Q: A tryptophan sits on a helix of the target, the arginine biosynthesis protein ArgJ from Spirochaetota, at the site facing a nanobody binder.

The target sequence is: MAKKIAGDGEGATHLIECNVCGAKNDEVARNLAKSVISSSLVKAAFFGKDANWGRILCAMGYSGELFTQSGTSVFFDSGAGEIEVFHKGVPLDFDEPKAKEILGETEVRIRIELEDGKGKGTAWGCDLTYDYVKINGDYRT

The starting nanobody is: QVQLQESGGGLVQPGGSLRLSCAASGTSSSYIFMGWYRQAPGKERELVASILLEDSIYYAESVEGRFTISRDNVKNTLYLQMNSLKPEDTAMYYCRDYVEGSWGQGTQVTVSS

Computed backbone of the complex, before any changes:
């Protein structure tokens, strides 16, 4: 169970999935997802239940991959619901209490939608400093 | 841990100009993602302009062509140059750092018709 391995991190409060779609290709999508999941700033935001799209974009920028920011949208979802926090390059004034409820669940997904192509990729991790990162390509385009 | 201080607001006639500044300070921060917001009396706060990765800039339709956002990474200062001001631009203007989620205290802009 890929999620079990990521969630077994010592002291973790979250199992985090990052799903990227619409990247130029699957390799770009995987590298973006890996960068987001590996970011200590993103992990700290999850630990604080902070739906911080700014740290997510920062991690994507540091990945070394090219992507079109003006076509980028960011969502969080879990058993408590779904919320969009960044839409096609524009910061949203989202329902922060609802976002905190969503991030209160032990399993949370970051969904990143791009408009660059059909590339897909997923990575998993947790909010620990030394967490396990698992990277899978989703499906062929 | 990030403190933001706006300045440069004031009273101006329609068609005039103002330059807002947002000085950022804190123990350890990067101010690569920032934005300007405004709130008129009785209205919700709205995004005016933002500057993100690789100086990617967004402007609200109501201000495009009249306002210019910029930043000085050496001084850790965000700017908003506001030209051709209109009475509907009257509001409290706030800067925001998107990485830490911090807001400034605001600076009042009043455009008297």

How do they meet?

A: Every structure and binding outcome here is computed rather than measured. Numbering is sequential along each chain, not by an antibody scheme. The tryptophan is the target's W53, which shares its helix with G54, R55, L57, C58, G61 and Y62. Nearby target loops carry N52, Q69, V90 and P91. All three of the nanobody's binding loops, CDR1 to CDR3, touch this surface. Each step alters the running best, initially the starting design, and is judged against it.

Q: The first step is Y98T in CDR3, where the binder's tyrosine rests against the target's W53 and P91. Does this variant hold on more tightly?

A: Seemingly not; its predicted grip loosens greatly, and the starting design stays. No reliable pose emerges. Threonine is probably too short to replace a broad ring lying against tryptophan and proline.

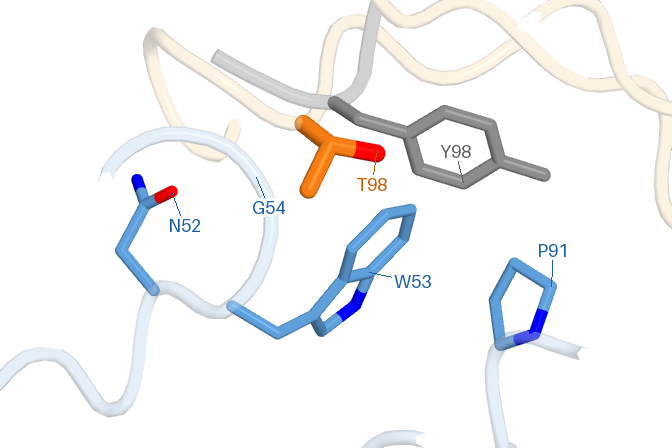
Y98T is shown near the target's W53 and P91, with the old side chain gray, the new one orange and target residues blue. In every panel, a dashed line is a polar contact in that particular model; a bond that most other predictions lack is treated as absent in the text.

Q: Next come S30K in CDR1 and S56G in CDR2. The binder's S30 has no steady contact, while its S56 hydrogen-bonds to the target's Q69. Does the pair improve or spoil binding?

A: It is predicted to improve it, and becomes the running best. K30 lies against the target's Y62, and G56 only grazes Q69. Lysine's long carbon chain can cover an aromatic ring, but neither substitution can be credited alone.

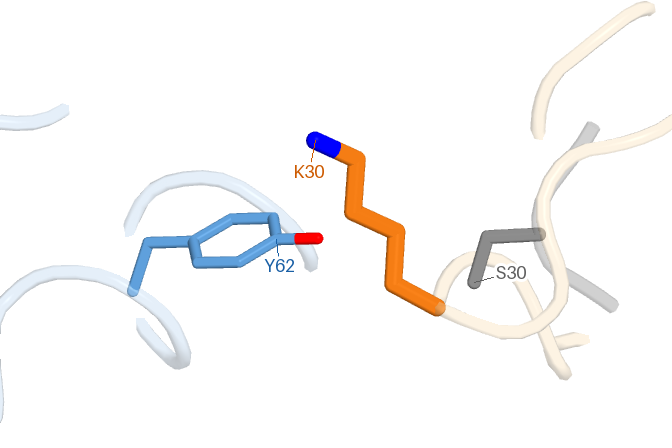
S30K is shown beside the target's Y62, with the old binder laid onto the new pose.

Q: L52G and Y58N are both in CDR2. The binder's L52 nestles against the target's W53, Q69 and F86, and its Y58 against V90. Is the pair beneficial, detrimental or neutral?

A: Highly detrimental in the prediction, with no dependable pose, so it is dropped. Both substitutions remove nonpolar surface, a plausible cause, though their shares cannot be separated here.

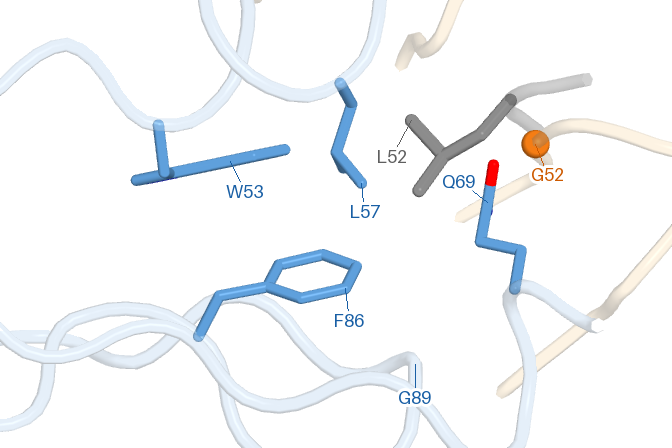
L52G is shown among the target's W53, L57, Q69 and F86.

Q: The binder's K30 touches the target's Y62. After K30F, does binding go down?

A: Yes, predicted binding goes down, and lysine stays. F30 finds no steady contact. Two aromatic rings can stack, but the rigid phenylalanine perhaps cannot reach where flexible lysine does.

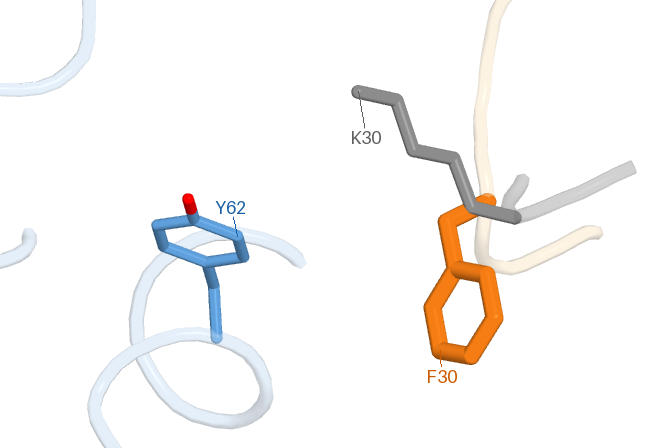
K30F is shown near the target's Y62.

Q: The binder's D55, in CDR2, just brushes the target's Q69. Which way does D55N shift affinity?

A: Neither way; predicted affinity is about the same, and the running best stands. N55 has no steady contact, suggesting the charge here matters little. The binder's K30 also loses touch with the target's Y62, so that contact may not be essential.

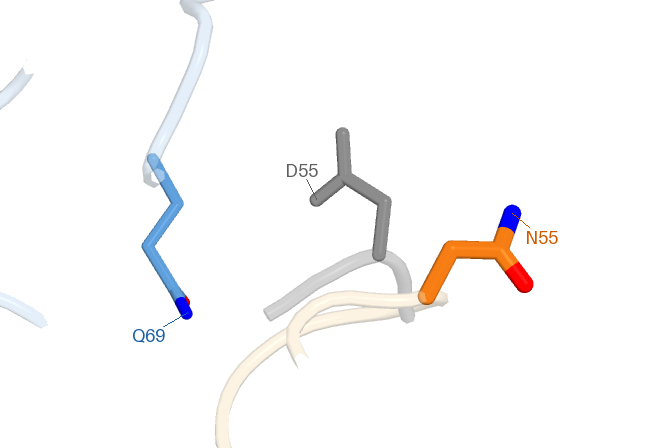
D55N is shown near the target's Q69.

Q: Would L52M, replacing the binder's leucine against the target's W53, Q69 and F86, hurt how it sticks?

A: Yes, it is predicted to hurt badly, and leucine stays. The variant has no trustworthy pose. Methionine is also hydrophobic and similar in size, so the site may need leucine's branched shape.

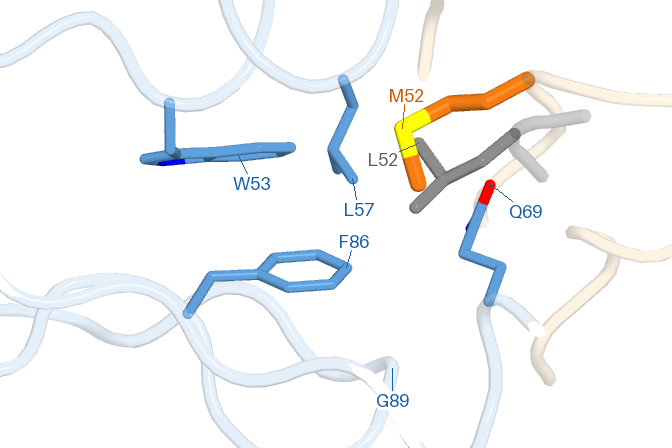
L52M is shown among the target's W53, L57, Q69 and F86.

Q: In CDR2, the binder's S50 touches the target's P91 and its Y58 touches V90. With S50T and Y58F together, is the hold tighter?

A: Seemingly not; the modelled grip loosens, and the pair is set aside. T50 still meets P91 and F58 still meets V90, so the contacts do not explain the loss. Either the added methyl or the missing hydroxyl could matter.

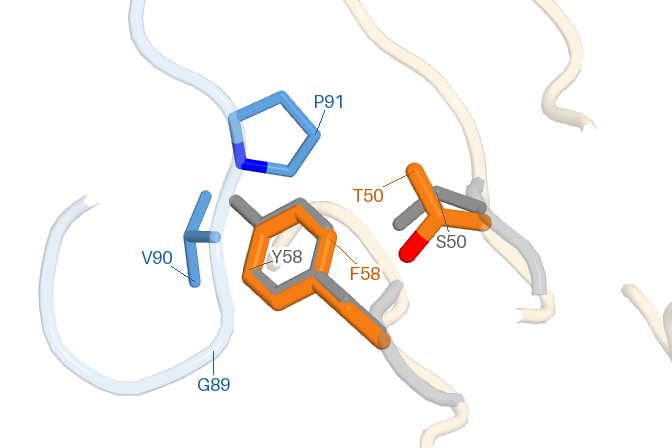
S50T and Y58F are shown beside the target's V90 and P91.

Q: The binder's V99, in CDR3, makes backbone hydrogen bonds to the target's N52 and R55. Does V99E improve or spoil binding?

A: It is expected to spoil it severely, so valine stays. No credible pose remains. Glutamate keeps the same backbone groups and might seem to suit R55, but its longer, charged side chain may fit poorly where the loop presses against the target.

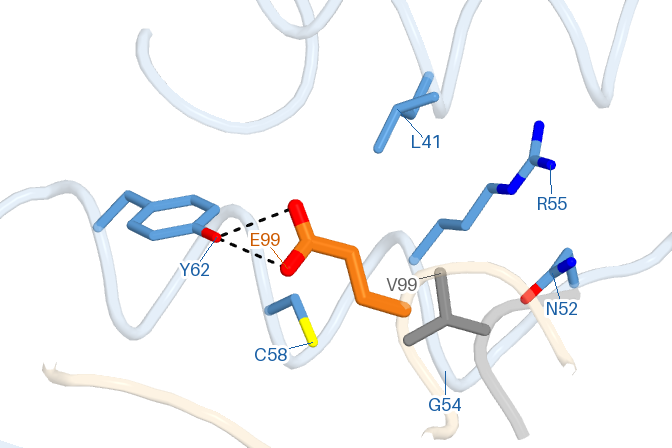
V99E is shown near the target's N52, G54, R55 and C58.

Q: Which label fits Y58M, at the binder's tyrosine against the target's V90: beneficial, detrimental or neutral?

A: Detrimental, by a large predicted margin, and it is not kept. The binder has no convincing placement. A flexible nonpolar chain apparently cannot replace the flat ring, which fits phenylalanine preserving the contact earlier.

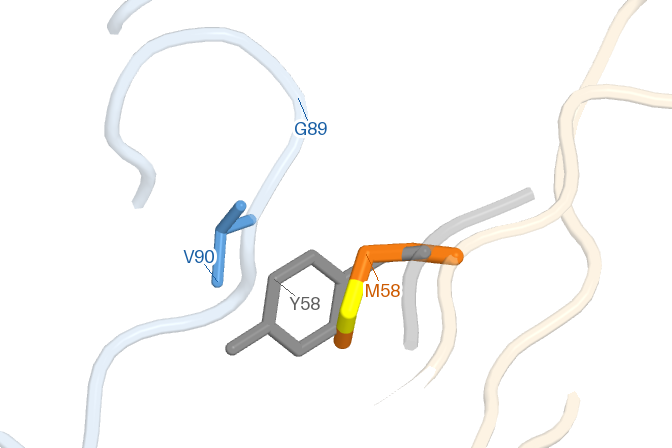
Y58M is shown beside the target's G89 and V90.

Q: L52A returns to the binder's leucine against the target's W53, Q69 and F86. Does binding go down?

A: Yes, computed binding falls steeply, and the running best is unchanged. Again there is no reliable pose. Alanine probably leaves a gap; taken with methionine, this suggests that both size and shape count.

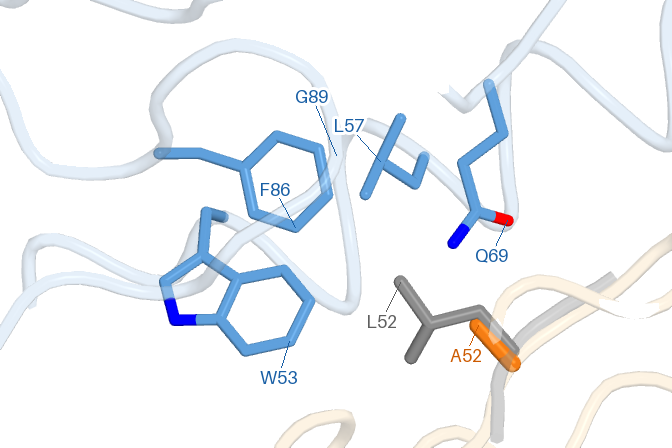
L52A is shown among the target's W53, L57, Q69 and F86.

Q: Now take S50E with L53Y. The binder's S50 touches the target's P91; its L53, in CDR2, lies against F67 and Q69, with a backbone hydrogen bond to Q69. Which way does affinity move?

A: Sharply downward in the prediction, and neither is carried forward. No dependable pose appears. Glutamate may crowd a charge against the proline, or tyrosine's hydroxyl may lack a partner; the pair cannot tell us which.

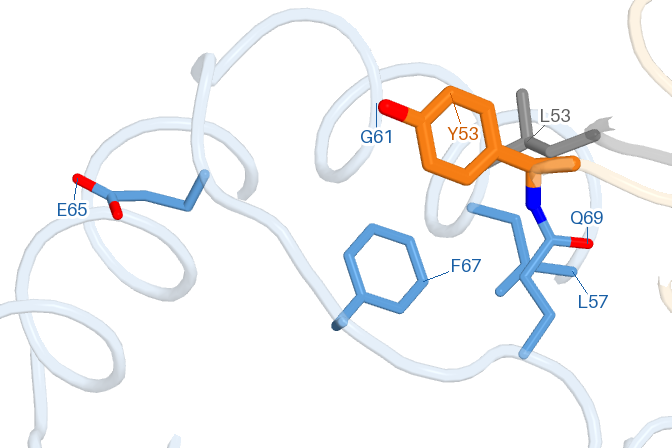
L53Y is shown near the target's L57, G61, F67 and Q69.

Q: Would D55E hurt, given the binder's D55 only skims the target's Q69?

A: No, it likely has no real effect, and aspartate stays. E55 makes no lasting contact. As with asparagine, the position seems to lie at the fringe of the interface.

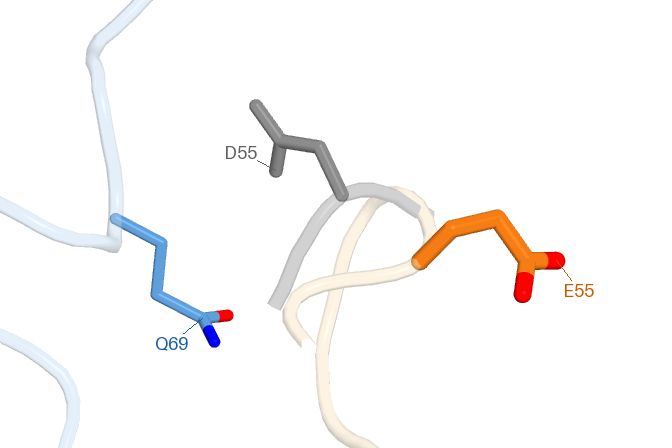
D55E is shown near the target's Q69.

Q: The binder's G101, in CDR3, has no steady target contact. Does G101R hold on more tightly?

A: Seemingly yes; predicted binding improves, making this the running best. R101 forms salt bridges with the target's D50 and E96 and rests against its N52. Arginine's length and spread-out positive charge probably let it engage both acids from a previously idle position.

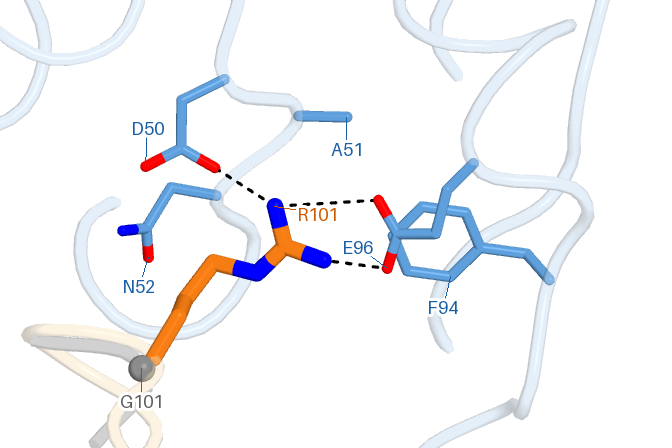
G101R is shown with the target's D50, N52 and E96.

Q: The binder's L53 contacts the target's F67 and Q69, including that backbone hydrogen bond. Does L53F improve or spoil binding?

A: It is predicted to improve it greatly, giving a new running best. F53 keeps those contacts and also reaches the target's L57 and G61, while the binder's K30 gains a backbone hydrogen bond to the target's Y62. The ring likely fills nonpolar space left open by glycine's lack of a side chain. The earlier tyrosine variant may therefore have suffered from its hydroxyl or from the accompanying S50E.

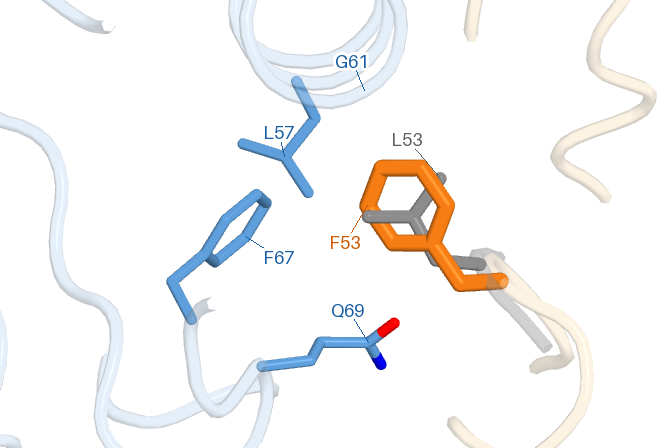
L53F is shown among the target's L57, G61, F67 and Q69.

Q: Consider Y98Q with R101H. The binder's Y98 lies on the target's W53 and P91; its R101 pairs with D50 and E96 and touches N52. Beneficial, detrimental or neutral?

A: Strongly detrimental, as modelled, so both are discarded. There is no credible pose. Glutamine lacks the ring, and histidine is shorter than arginine and mostly uncharged; either loss could contribute.

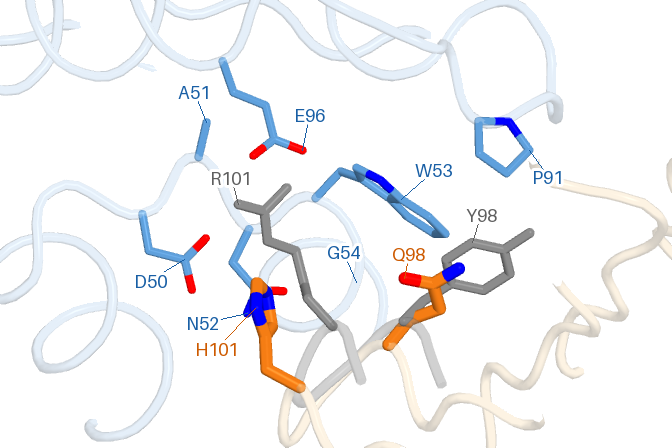
Y98Q and R101H are shown near the target's D50, N52, W53, P91 and E96.

Q: With Y98D alone, replacing the binder's ring against the target's W53 and P91, does binding go down?

A: Yes, predicted binding drops a long way, and tyrosine stays. No trustworthy pose is found. Aspartate offers little packing surface and would put a charge against a largely nonpolar patch.

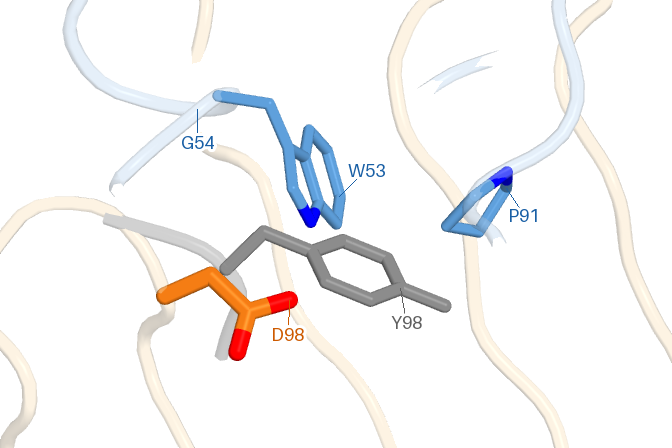
Y98D is shown near the target's W53, G54 and P91.

Q: Which way does Y98I shift affinity, at that same binder contact with the target's W53 and P91?

A: Far downward, by the prediction, so it is not adopted. It too lacks a reliable pose. Hydrophobicity alone appears insufficient: every replacement tried here lacks a flat aromatic face.

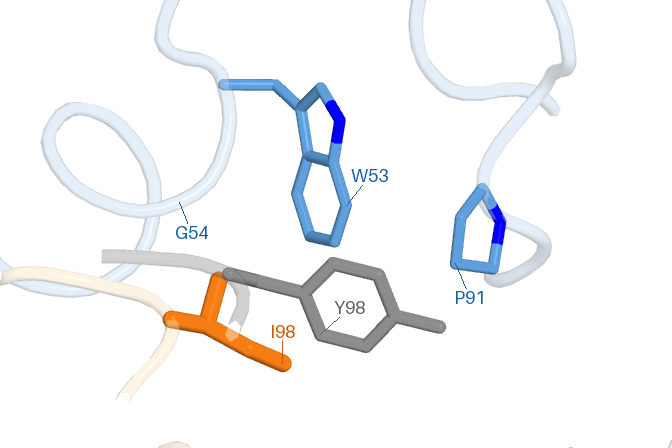
Y98I is shown near the target's W53, G54 and P91.

Q: Which design is best overall?

A: The one carrying S30K, S56G, L53F and G101R. It is predicted to bind far better than the start, with a confidently modelled interface.

Its sequence is: QVQLQESGGGLVQPGGSLRLSCAASGTSSKYIFMGWYRQAPGKERELVASILFEDGIYYAESVEGRFTISRDNVKNTLYLQMNSLKPEDTAMYYCRDYVERSWGQGTQVTVSS

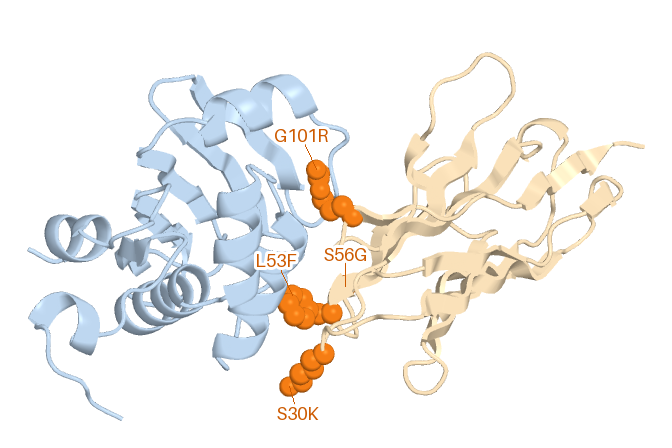
The final complex is shown with the target pale blue, the binder pale orange and side chains that differ from the start as orange spheres.

Q: What does this target want from a binder?

A: The predictions favor closely fitted nonpolar side chains around the target's W53: the binder's aromatic Y98 against W53 and P91, branched L52 against W53 and F86, and Y58 against V90. The binder's F53 adds a ring against the target's L57, G61 and F67. Its Y31 and F33 also cover the helix, though neither is varied.

In CDR3, the predictions favor keeping V99, whose backbone bonds to the target's N52 and R55, and a long, positive side chain at binder position 101 for the target's D50 and E96. The binder's K30 and G56 are supported as a pair, while its position 55 tolerates aspartate, asparagine or glutamate.

On the binder, the predictions argue against nonaromatic residues at 98, smaller or unbranched ones at 52, methionine at 58, glutamate at 99 and phenylalanine at 30. Serine remains the cautious choice at 50, although its replacements appear only in pairs.